# Nanobody mutations at the BamE interface

A phenylalanine on a helix of the target lay at the centre of the binding site, with the nanobody's CDR3 loop gathered around it. The target was outer membrane protein assembly factor BamE from Alphaproteobacteria. Structures and outcomes alike were computed, and none was confirmed by experiment.

Target sequence: MRHALIITAAAMALAACATSEGYRQQTEQFLGAHADTLIVEFGSPMSRDRLSDGSEVWTYQSRERRFQPGGYRSVPRERRITYRDSEGRRRERTEQYTDTVYEPPREWTVECETRFILSPDRRVTDFRFQGEGCVAPEIY

Starting nanobody: QLQLVESGGGLVQAGGSMRLSCAASRNIKYNDVGWHRQAPGKQRELVAKIYGTSFDYADSVKGRFTISRDNTKNTVYLQMNSLKVEDTAVYYCAAKNFIISKEYWGQGTQVTVSS

Predicted complex (target, then binder):
Amino acid sequence: MRHALIITAAAMALAACATSEGYRQQTEQFLGAHADTLIVEFGSPMSRDRLSDGSEVWTYQSRERRFQPGGYRSVPRERRITYRDSEGRRRERTEQYTDTVYEPPREWTVECETRFILSPDRRVTDFRFQGEGCVAPEIY
Amino acid sequence: QLQLVESGGGLVQAGGSMRLSCAASRNIKYNDVGWHRQAPGKQRELVAKIYGTSFDYADSVKGRFTISRDNTKNTVYLQMNSLKVEDTAVYYCAAKNFIISKEYWGQGTQVTVSS
């Protein structure tokens, strides 16, 4: 058990992990920004809804493909070895070894929906987001 | 919409220094910006990134490379010191808009480190 545990996929983690808190932190940089900033940075929203108090909700959506490359993974295994002792008798023992297993590549899609709430004078006052794709590196 | 143009590449001896520049066609303060590189026969890899006020570096370049940004000039820099032959690659500037997941890439600049 202990000897089989260490196939560290060490430290390709060069970037800070992307989290929903990181997404919130980066998105809040737009609080107080005029809607023109959103147009310049993101283009036209997918939809715009006007609320009864004159505020607006601008919806943006992203789709991102995630890719896990294929490769080989070491797997601990056991096998029985048959041998003959000094007296010619058949004997068995269990031998531990490392096998190599191919894992095929995988792709999938994640989505993120971000809604900006704009005041009647078209400044961002709040935002909401949802979806697996709503992740970004945390900032301080 | 957003264009990125790298400059500053070339030939340098091992142990030397070089600075790359990436000029953006407009303000990039709301973008994650960074440098990637691709050596012959290898996959493109992240070298350095700025996101918000934070920085991230590949382990292979920590302590040797420094990324910086001058928002008044819409320019991103990569200062490369103590260069090694294995740093030889095409270096690309990239910017990402995280709200719509759109990436912008430059055409790249060659860096060759000779021993």

Numbering ran sequentially along each chain, without an antibody scheme. The central phenylalanine, target F42, initially touched binder N97, I99 and I100. Nearby, binder F98 lay against target Y23, Q26, T27 and F30, while binder K96 formed a salt bridge with target E64.

## Step 1: Y30F, I99M and I100T

Introducing Y30F, I99M and I100T gave tighter predicted binding than the start. The pose shifted, and in CDR3, M99 kept target F42, Y60 and F116 while adding Y23, T114 and a backbone hydrogen bond to S62. Binder T100 stayed on target F42. In CDR1, binder F30 traded target T37 for Q29.

Flexible methionine may have fitted the aromatic patch better than branched isoleucine, although no mutation was isolated. All three entered the running best.

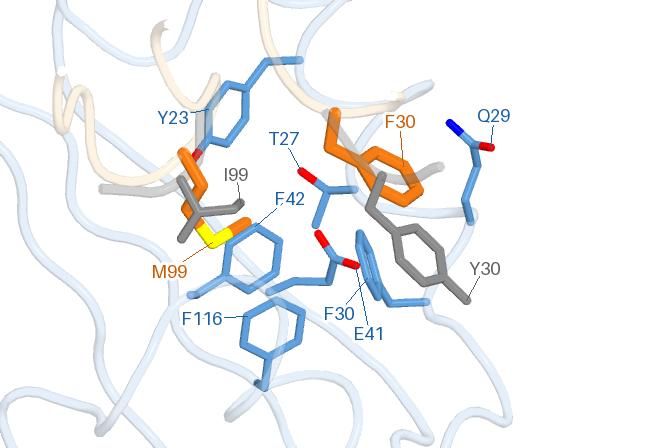
I99M and Y30F, with old side chains in gray, new ones in orange and target residues, including Y23, F30 and F42, in blue. Dashes in these pictures mark polar contacts in a single prediction; the description keeps to bonds found in a majority of the models.

## Step 2: T100R and S101T

In the T100R and S101T variant, modelled binding was weaker than in the running best. Binder R100 left target F42 for a salt bridge with E64, while binder T101 gave up the serine's hydrogen bond to E64 for one to the F42 backbone. As the pose shifted, binder F30 lost target Q29, F30 and E41. The new charge pair apparently did not repay the disrupted packing, and neither mutation was kept.

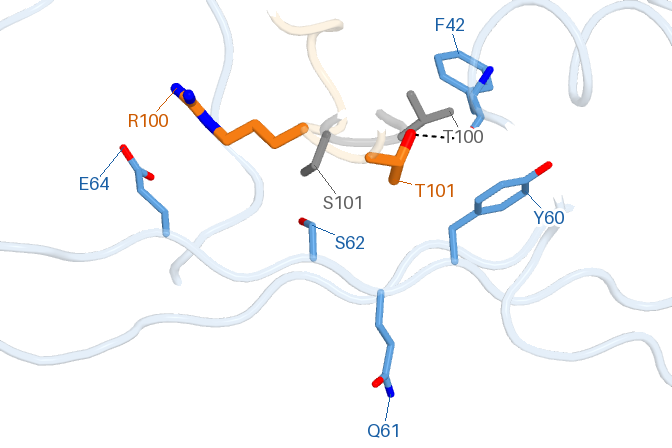
T100R and S101T near target F42, Y60 and E64, with the old binder laid onto the new pose.

## Step 3: F30Y, Y51L and N97D

With F30Y, Y51L and N97D present, the binder's predicted hold loosened sharply. Binder Y30 kept the same partners, and L51 in CDR2 still touched target P137. Binder D97 lost the hydrogen bond to the backbone of target E41, and binder M99 lost its bond to target S62.

Aspartate lacks asparagine's amide donor and brings negative charge near a glutamate, making N97D a plausible but unproven cause. The set was dropped.

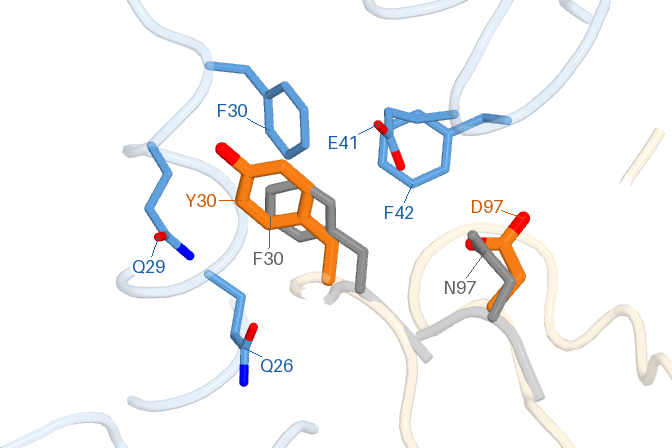
F30Y and N97D beside target F30, E41 and F42.

## Step 4: G52L and M99I

Introducing G52L and M99I led to looser computed binding. In a shifted pose, L52 in CDR2 reached target I139, but binder I99 lost target T114, F116 and the S62 hydrogen bond. Binder T100 also came off target F42. The central losses probably outweighed the added loop contact, and the running best stood.

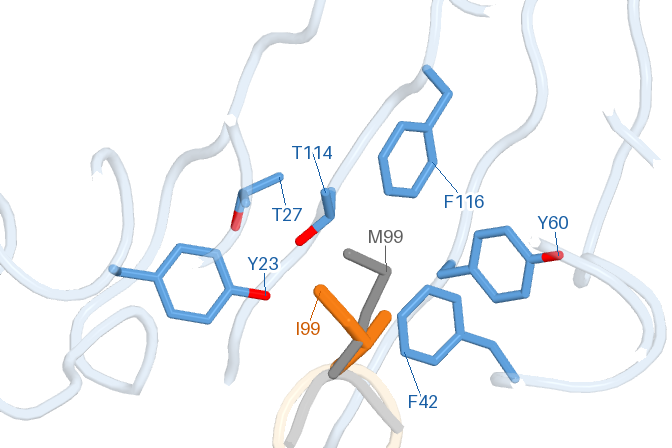
M99I among target F42, Y60, T114 and F116.

## Step 5: F98N

In the F98N variant, binding was predicted to be far weaker than in the running best. The CDR3 phenylalanine had rested against target Y23, Q26, F30 and F42; with asparagine there, the binder could not be placed reliably. This single mutation suggested that a small polar amide could not replace a hydrophobic ring among aromatic neighbours. F98 stayed.

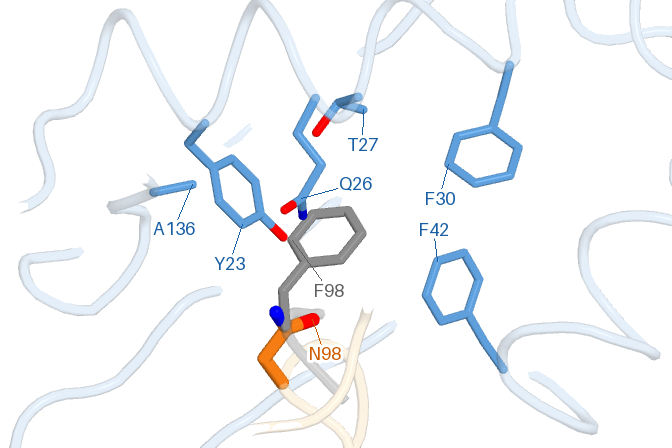
F98N with target Y23, Q26, F30 and F42.

## Step 6: Y51F

Once Y51F was present, the binder's modelled hold tightened. The CDR2 ring kept target P137 and exchanged A18 for Q26, while binder S54 also reached P137. Removing the hydroxyl may have let the ring settle more comfortably between helix and loop. Binder M99 lost its backbone hydrogen bond to target S62, which therefore seemed dispensable. Y51F was carried forward.

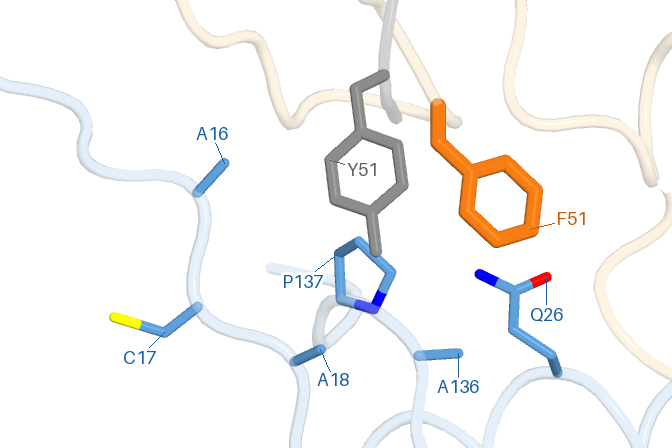
Y51F near target A18, Q26 and P137.

## Step 7: T53L and M99F

Adding T53L and M99F produced looser predicted binding. Position 53 in CDR2 only grazed the target with either side chain. Binder F99 left the target's strand residues Y60, T114 and F116 and lay against the helical Y23, Q26, F30, E41 and F42. The pose shifted, and binder F51 lost target Q26. A rigid ring perhaps could not follow methionine's path to the strands. Both mutations were discarded.

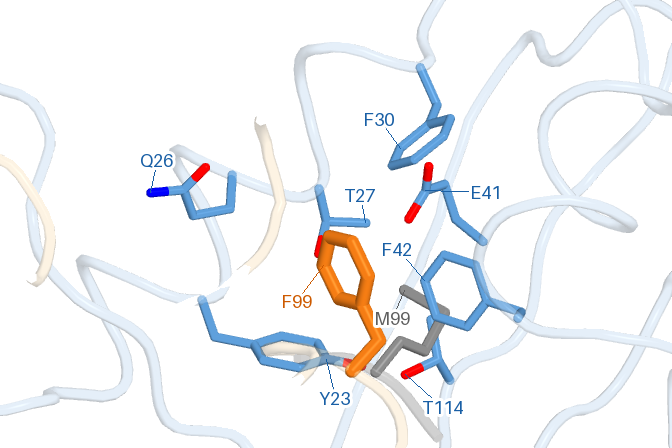
M99F among target Y23, F30, F42 and T114.

## Step 8: F30L, K96D and M99L

For the F30L, K96D and M99L variant, expected binding was far weaker than for the running best, and no dependable pose emerged. K96D put a negative charge where the CDR3 lysine had paired with target E64, so repulsion was a reasonable suspect. The leucines also replaced well-packed side chains, however, and the effects could not be separated. None was retained.

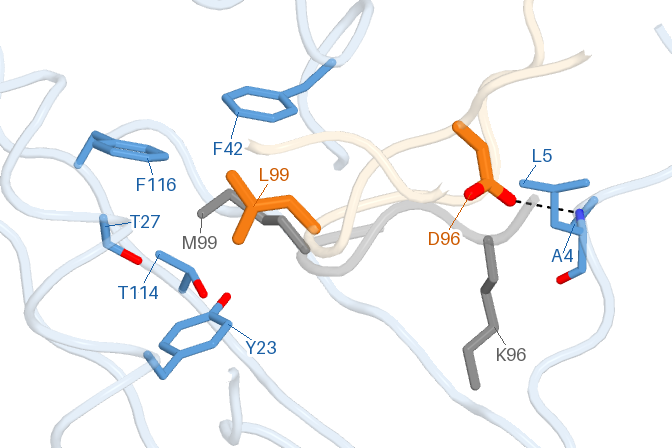
M99L and K96D with target Y23, F42 and F116.

## Step 9: D32E and S54M

With D32E and S54M in place, the computed hold on the target tightened. In CDR2, serine had touched only target P137, whereas M54 also reached A15 and A16. Position 32 in CDR1 made no lasting contact before or after. Elsewhere, binder S101 settled against target E64, and binder M99 lost target Y23.

Covering the nonpolar alanine and proline surface seemed the likelier benefit, though an indirect effect of D32E remained possible. Both joined the running best.

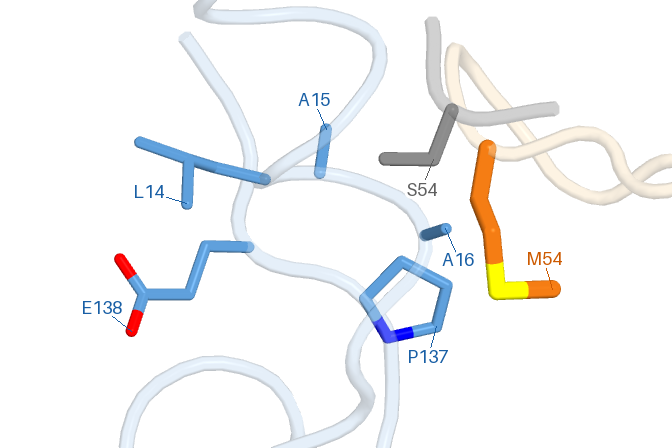
S54M beside target A15, A16 and P137.

## Step 10: F30Y, F55T and M99I

Introducing F30Y, F55T and M99I gave looser modelled binding. Binder Y30 lost target Q29, and neighbouring binder K29 lost its hydrogen bond to that glutamine. In CDR2, T55 gave up a faint contact with target A16. Binder I99 gained target Y23 but lost T27, T114 and F116, again suggesting insufficient reach. The running best was unchanged.

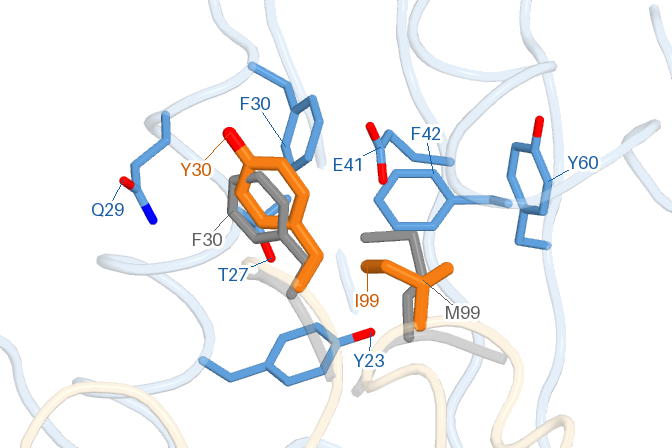
M99I and F30Y near target Q29, F30, F42 and Y60.

## Step 11: F98G

In the F98G variant, the predicted association was far weaker than in the running best. Glycine made a backbone hydrogen bond to target S62 but had no side chain to cover Y23, Q26 and F42. Binder N97 also lost its bond to the target E41 backbone, so the ring may have both filled space and positioned its neighbours. The mutation was dropped.

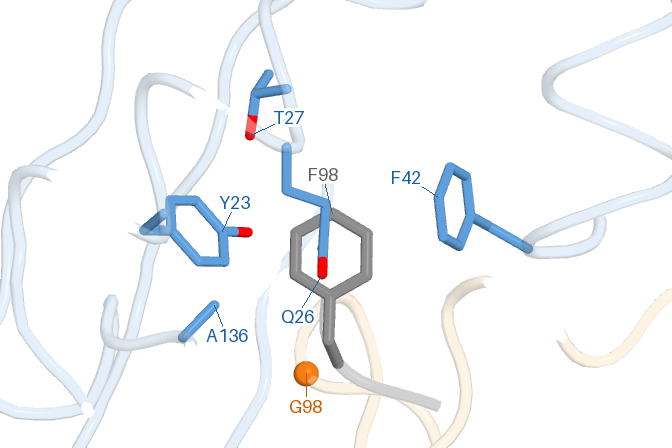
F98G beside target Y23, Q26 and F42.

## Step 12: F30Y, M54S and M99I

When F30Y, M54S and M99I were present, the binder's expected hold loosened. Each restored a starting residue and shed contacts: binder Y30 lost target Q29, binder S54 lost target A15 and A16, and binder I99 traded target T27, T114 and F116 for Y23. The result was consistent with both methionines supplying useful reach, without showing their separate contributions. None of these reversions was kept.

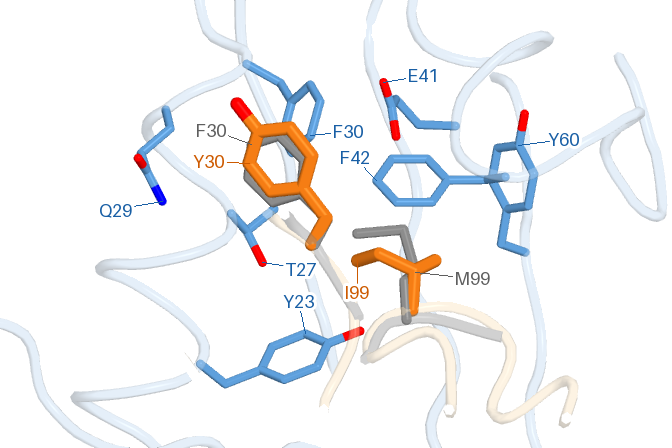
M99I and F30Y with target Y23, T27, Q29 and F42.

## Step 13: F51Y and M99I

Bringing in F51Y and M99I resulted in looser predicted binding. Binder Y51 kept target Q26 and P137 and added a hydrogen bond to Q26. Binder I99 held target T114 this time but still lost T27 and F116. Tyrosine had also trailed phenylalanine in step 6, so either mutation could have contributed despite the extra hydrogen bond. Both were set aside.

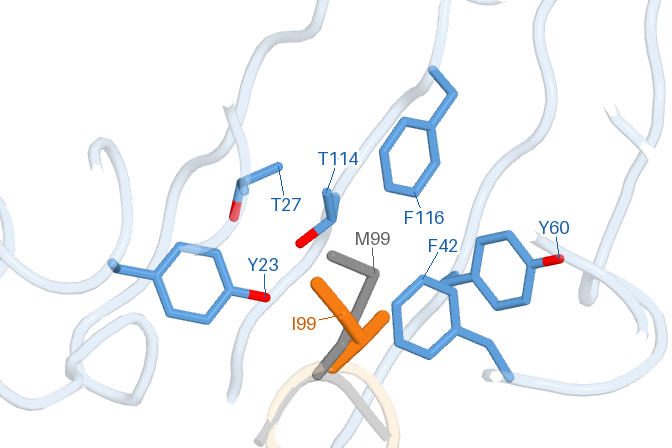
M99I among target T27, F42, T114 and F116.

## Step 14: F30L and F98T

In the F30L and F98T variant, computed binding was far weaker than in the running best. Binder L30 exchanged target Q29 and E41 for Q26. Binder T98 resembled the glycine variant: a backbone hydrogen bond to target S62 replaced the ring's contacts, and binder N97 lost its bond to target E41. That resemblance pointed to F98T, though F30L may have added to the loss. Neither was adopted.

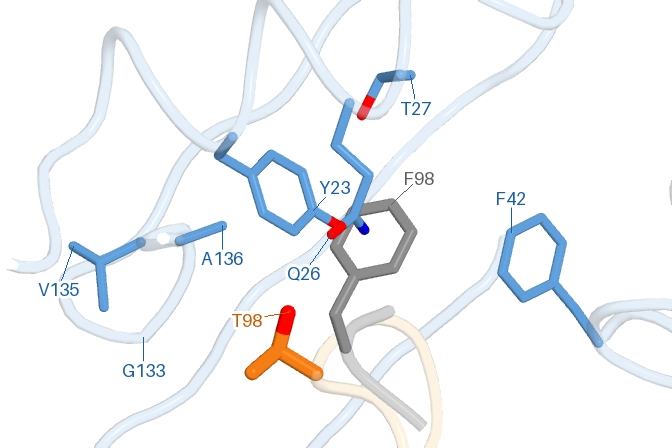
F98T near target Y23, Q26 and F42.

## Step 15: F98H and S101R

With F98H and S101R present, the predicted hold loosened greatly. Binder H98 still touched target Y23, Q26 and F42, and binder R101 replaced a hydrogen bond to target E64 with a salt bridge. Binder M99 lost target T27 but regained its bond to S62.

These contacts did not explain so large a drop. Histidine may have been too polar, or arginine too bulky. The running best stood.

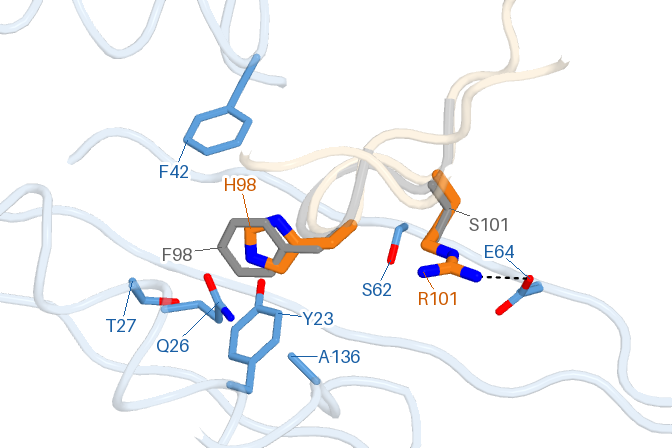
F98H and S101R with target Y23, Q26, F42 and E64.

## The combined mutations

The best design overall came from step 9. It carried Y30F, D32E, Y51F, S54M, I99M and I100T, and was predicted to bind far better than the start, through a confidently modelled interface.

Final nanobody: QLQLVESGGGLVQAGGSMRLSCAASRNIKFNEVGWHRQAPGKQRELVAKIFGTMFDYADSVKGRFTISRDNTKNTVYLQMNSLKVEDTAVYYCAAKNFMTSKEYWGQGTQVTVSS

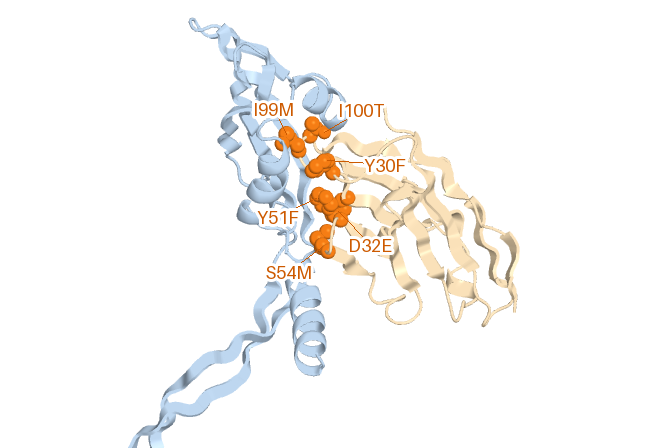
The whole final complex, with the target in pale blue, the binder in pale orange and side chains that differ from the start as orange spheres.

## What the predictions favored

The predictions favored a hydrophobic CDR3 core around target F42. Phenylalanine at binder position 98 had the clearest support, since every variant replacing it fared far worse, including the single mutants. Position 99 appeared to suit a long, flexible methionine reaching target T114 and F116, although it never changed alone.

Around that core, the preferred binder had phenylalanine at 51 against target Q26 and P137. Combined mutations also supported phenylalanine at 30, methionine at 54 over target A15 and A16, and a small threonine at 100. Polar contacts completed the interface: binder K29 with target Q29, binder N97 with the target E41 backbone, and binder K96 and S101 with target E64.

The predictions disfavored small or polar residues at 98. With less certainty about individual causes, they also disfavored branched or aromatic residues at 99, aspartate at 96 or 97, and arginine at 100 or 101. Added hydrogen bonds and salt bridges did not rescue variants that gave up central hydrophobic packing.